Designing a small binder for a HicA family toxin

Our target is a HicA family toxin from a type II toxin-antitoxin system of Prevotella intermedia. The site spans helices and a connecting loop, where hydrophobic side chains lie among many lysines.

The target sequence: MFAYMWHLCYLCIVDKTKEFFKFMKYNQLYKELRKAGCLLTQHGAEHDEWSNPSTGAKIRIPRHGSHEVKTGLLKKIYKVLLGQ

Our starting binder, 91 residues long: NAAGLSRAERIEALGRRIARGAFIIQELRAQGRPTADFIERQRRAILREFPEFSPADINRFIDEVFAEALRSPDPFDVQGPVMRFMFMLEQ

Predicted complex (target, then binder):
Amino acid sequence: MFAYMWHLCYLCIVDKTKEFFKFMKYNQLYKELRKAGCLLTQHGAEHDEWSNPSTGAKIRIPRHGSHEVKTGLLKKIYKVLLGQ
Amino acid sequence: NAAGLSRAERIEALGRRIARGAFIIQELRAQGRPTADFIERQRRAILREFPEFSPADINRFIDEVFAEALRSPDPFDVQGPVMRFMFMLEQ
């Protein structure tokens, strides 16, 4: 019982807020792109091609699951694939 | 509104404020508690705290982030919407 409540309290506020403004990991980015309707359309050696079928936009994204996405690249991916 | 803060610092403060609300929504959901009154109190408070941003932009920001918090118990699932709206406000 207390382990679960401790875990919930631990997850709620401080560490999550810090993580948000530190970096996004590639795995979280891929999940977001899939939710937005983007598709992995080509598999490369170190990069995959991601496409937005509703606009035809495409971009190559490193396959680095647990790595941190640099802010500049993240902004470019959002702009190219999501129009943001 | 906050003395000495740049626009970039105010955008980050707004993102942190909305993310904090989202985490509490996820906690309330995990406890099986209602969220509607909390959401409306947060919306009103955030609009008061950040008068320099348009209400339409703040409401869109809140709507997307809080909707994701209602759909997913994973706190990292709200990260994308928060960051996307912060980047959009920087433009």

Every structure and binding change here comes from computer prediction, with nothing measured in the lab. Mutations are always in the binder, and each variant builds on the working design, the best so far.

We begin with R to M at position 16, A to L at 19 and M to N at 83, which likely make a looser binder. In helix 1, M16 keeps target F21 but loses T17, while L19 reaches both. In helix 4, N83 only grazes target M24 and L74, where methionine packed. We keep the starting design.

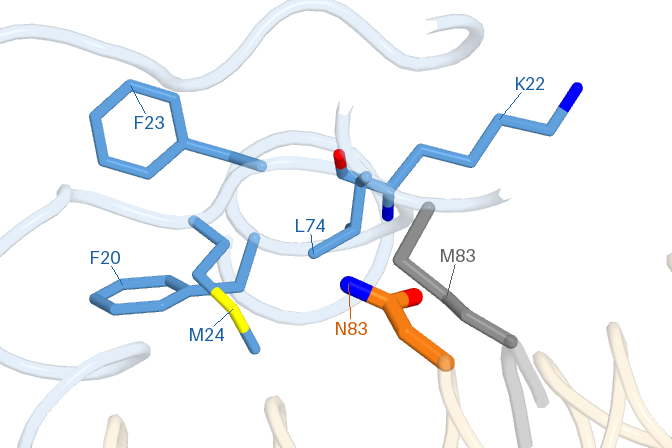
M to N at 83 near target M24 and L74, with the old side chain gray, the new orange and target residues blue. Each close-up shows one of several predicted models, with close polar atoms joined by dashes; the text goes by what most predictions agree on, which may be fewer bonds.

Next come R to M at 16, F to E at 76 and M to N at 83. The predicted verdict: binding worsens. M16 lies against target T17, K18 and F21, and E76, in helix 4, retains the backbone hydrogen bond to target Q28. N83 trades target M24 and L74 for Y78, a possible cost. The starting design stays.

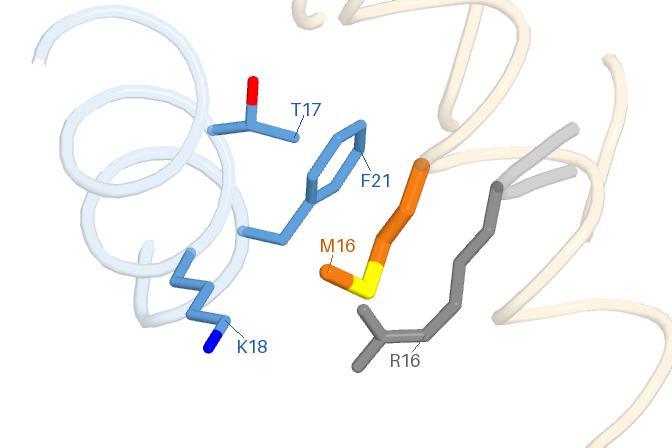
R to M at 16, with target T17, K18 and F21.

With E to L at 27 and D to E at 74, the modelled complex seems far more loosely bound. Binder E27 had no stable contact, and D74, in a loop, paired with target K31. The variant has no reliable placement, so contacts cannot explain the drop.

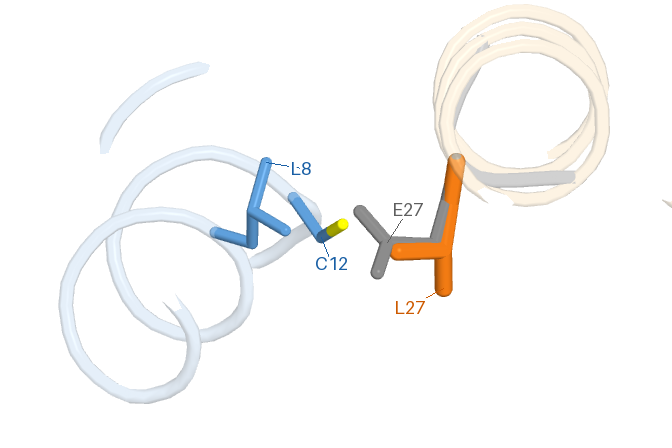
E to L at 27, overlaid on the earlier pose, with target L8 and C12.

F to L at 23 and Q to K at 79 likely make a much looser binder, with no dependable pose. Binder F23 rested on target K16, T17 and F20, and Q79 hydrogen-bonded to the target's loop backbone. Losing the ring could hurt, as could bringing lysine to a lysine-rich surface.

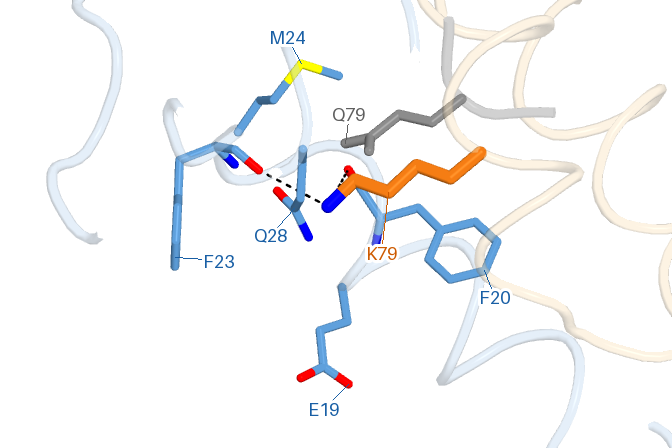
Q to K at 79, with target F20, F23 and M24.

Now take R to M at 16, A to L at 19 and F to E at 76. The predicted verdict: binding improves. M16 and L19 both cover target F21, with L19 also on T17. E76 packs on target F20 and forms a salt bridge with K25, while binder E12 pairs with target K22. Hydrophobic cover and complementary charge plausibly work together. This becomes the working design.

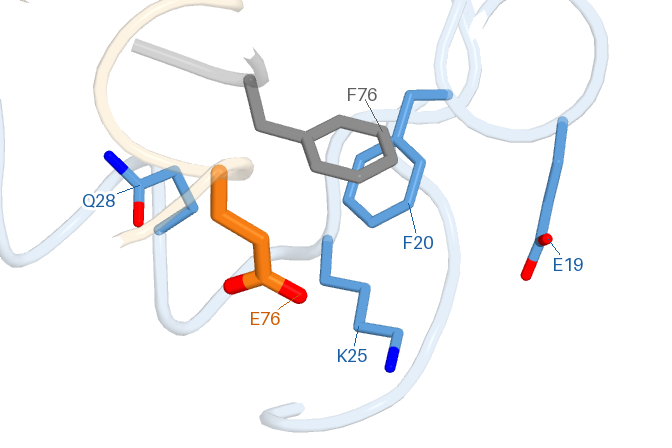
F to E at 76, with target F20, K25 and Q28.

With L to F at 28 and R to M at 84, the modelled complex seems far looser. Binder F28 finds target W6, but M84, in helix 4, loses arginine's salt bridge to target E32 and hydrogen bond to target Q84. The new packing may be poor compensation for those polar links.

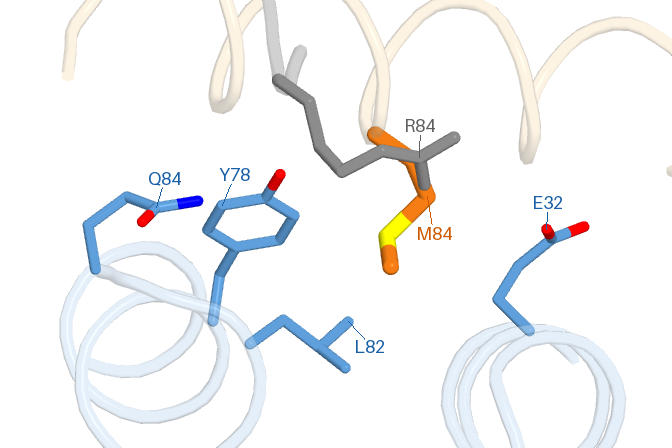
R to M at 84, with target E32, Y78 and Q84.

F to L at 23, R to A at 41 and E to D at 76 likely loosen binding greatly. L23 gains target I13 but loses T17, and the shorter D76 no longer reaches target K25 or F20. Position 41, in helix 2, has no lasting contact either way. Reduced reach at 23 and 76 is a plausible cause.

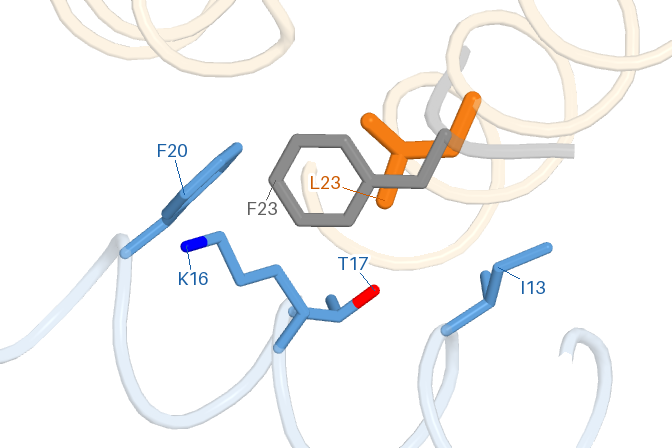
F to L at 23, with target I13, K16, T17 and F20.

For Q to S at 79 and M to N at 83, the predicted verdict is improved binding. S79 gives up a hydrogen bond to the backbone of target F20 but still packs on that residue. N83 exchanges target K22 and L74 for M24 and a hydrogen bond to Y78. Asparagine appeared in two losing variants, so its value may depend on its neighbours. We carry both mutations forward.

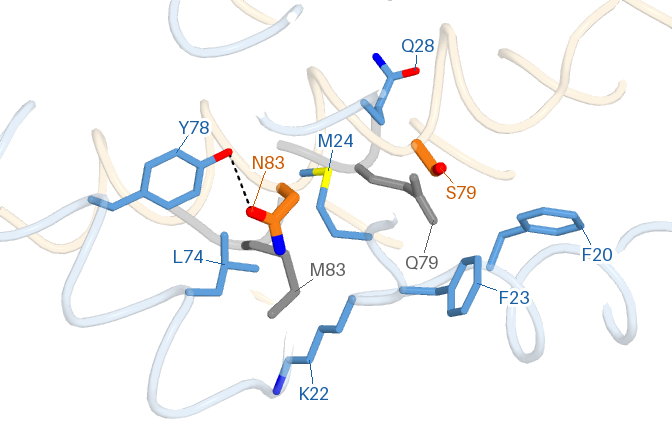
Q to S at 79 and M to N at 83, with target F20, M24 and Y78.

With E to K at 64 and S to T at 79, the predicted complex seems far looser and its pose is uncertain. Binder E64, in helix 3, sat near target E32, so reversing its charge looks sensible on paper. Threonine's extra methyl might crowd target F20, but we cannot separate the two effects.

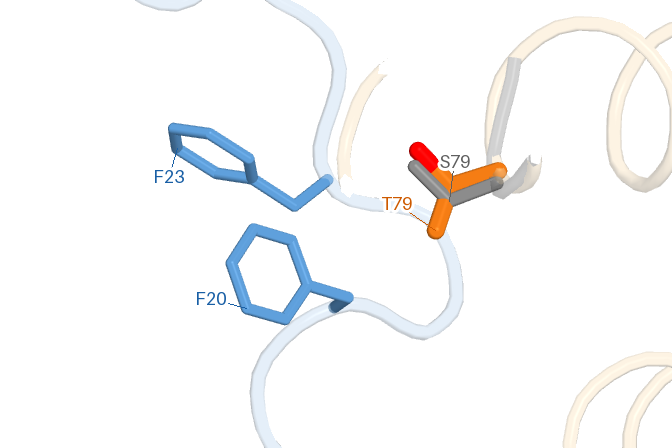
S to T at 79, overlaid on the earlier pose, with target F20 and F23.

G to M at 15 and F to T at 23 likely make a much looser binder, again without a trustworthy pose. Methionine adds bulk where glycine just brushed target F21, and threonine probably cannot span target K16, T17 and F20 as the ring did.

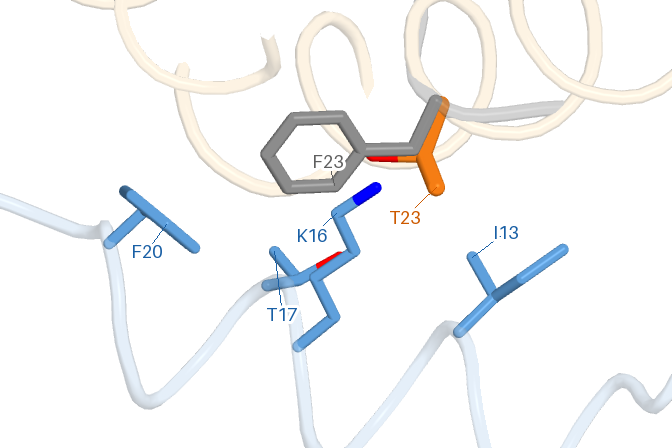
F to T at 23, overlaid on the earlier pose, with target K16, T17 and F20.

For F to S at 23 and E to S at 76, the computed verdict is much worse binding, with no settled placement. Both original side chains packed on target F20, and E76 paired with target K25. Two serines presumably offer too little surface, and they carry no charge.

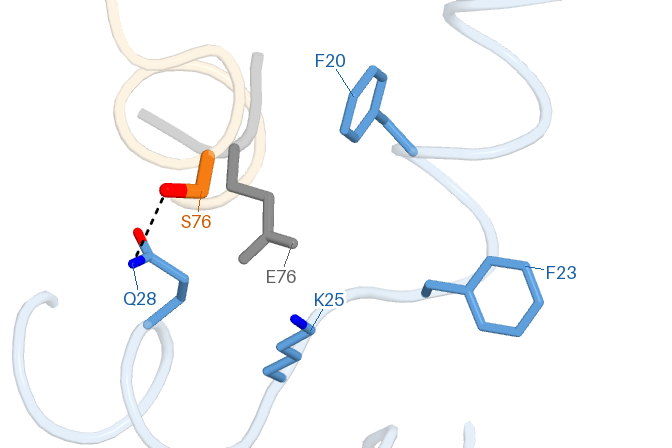
E to S at 76, with target F20 and K25.

With E to R at 27 and P to Y at 81, the modelled complex seems far looser. Binder E27 touched target L8, and P81, in helix 4, sat against target E32. Tyrosine may be too bulky there, though without a reliable pose that is conjecture.

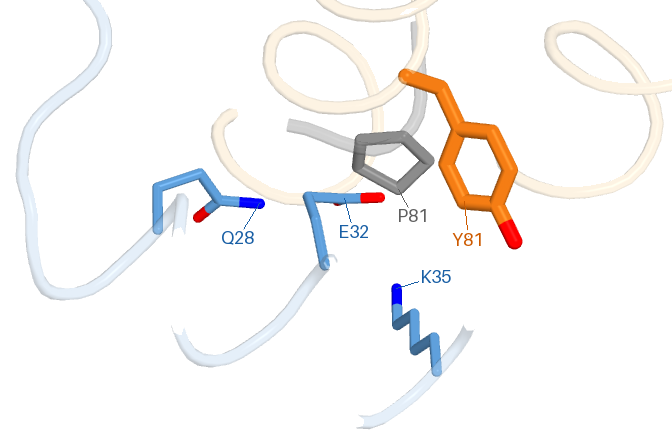
P to Y at 81, with target Q28, E32 and K35.

R to A at 20 and D to E at 77 likely make a tighter binder. Binder R20 only skimmed target Y10, I13, V14 and T17, and alanine still brushes I13 and T17. E77 preserves the salt bridge to target K31, while binder N83 loses its hydrogen bond to target Y78. The contacts do not explain the gain, though shedding a positive charge may suit this target. This is our new working design.

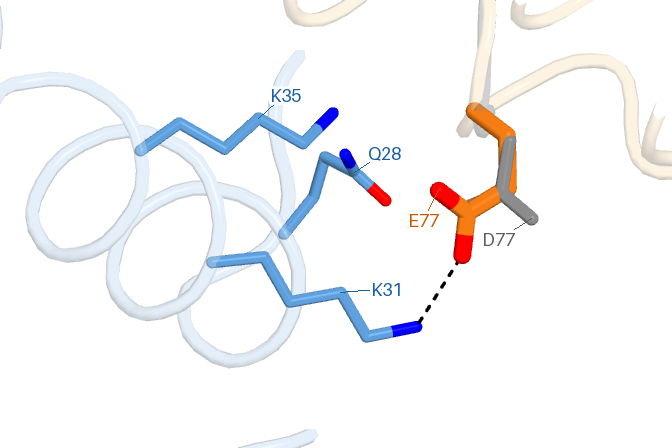
D to E at 77, with target Q28, K31 and K35.

For P to L at 75 and E to K at 77, the predicted verdict is much worse binding, with no dependable pose. Binder P75, at the start of helix 4, packed on target K16 and F20. Lysine at 77 would turn attraction to target K31 into repulsion, which may contribute.

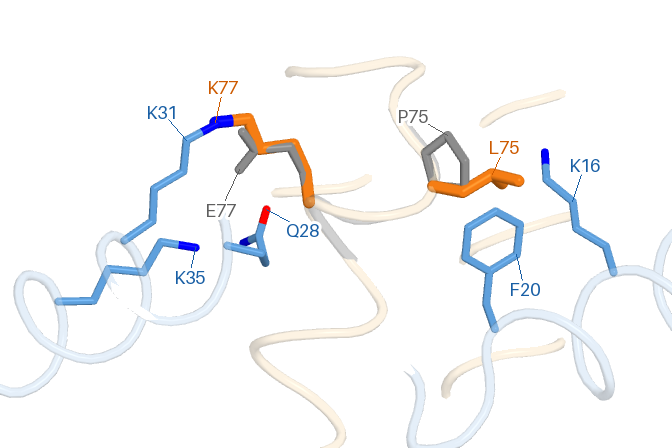
P to L at 75 and E to K at 77, overlaid on the earlier pose, with target K16, F20 and K31.

With A to L at 20 and R to K at 84, the modelled complex seems far looser. L20 packs on target Y10, I13 and V14. K84 keeps the salt bridge to target E32 but loses L82, and binder F87 leaves target G83. Charge alone may not replace arginine, or leucine may shift the fit.

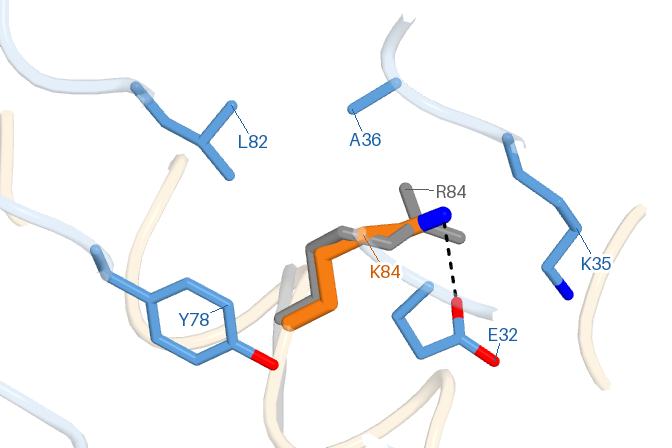
R to K at 84, with target E32, K35 and L82.

M to R at 16, F to L at 23 and E to D at 76 likely make a far looser binder. R16 hydrogen-bonds to target T17 but brings its charge near K18. L23 retains only target I13, D76 loses the salt bridge to target K25, and binder E12 parts from target K22. Repulsion and thinner packing could both contribute.

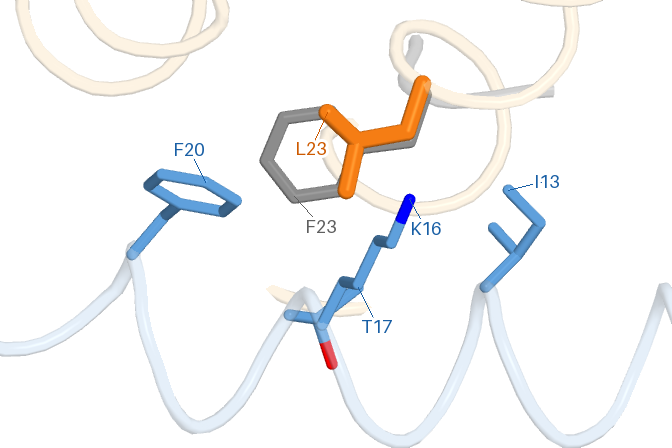
F to L at 23, with target I13, K16, T17 and F20.

The best design overall is therefore the one that introduced A20 and E77, also carrying M16, L19, E76, S79 and N83. It is predicted to bind far better than the start, with a confidently modelled interface.

Its sequence: NAAGLSRAERIEALGMRILAGAFIIQELRAQGRPTADFIERQRRAILREFPEFSPADINRFIDEVFAEALRSPDPEEVSGPVNRFMFMLEQ

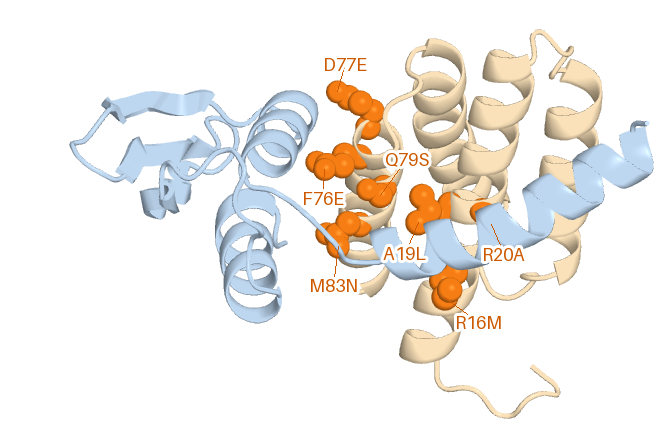
The final complex, with the target pale blue, the binder pale orange and side chains that differ from the start as orange spheres.

So what does this target want? The predictions favor hydrophobic cover from binder M16, L19 and M86 over target F21, and an aromatic ring at 23 across target I13, K16, T17 and F20. Binder F87 supplies another ring against target Y78 and L82. Around these, they favor glutamates at 12, 68, 76 and 77, facing target K22, K35, K25 and K31 respectively, and arginine at 84 against target E32 and L82. Small residues fit at 20 and 79, with asparagine at 83 accompanying serine at 79.

The predictions argue against shrinking 23 or 76, replacing R84 or the prolines at 75 and 81, and putting positive charges near the target's lysines. Since every variant combines mutations, each of these preferences remains an inference.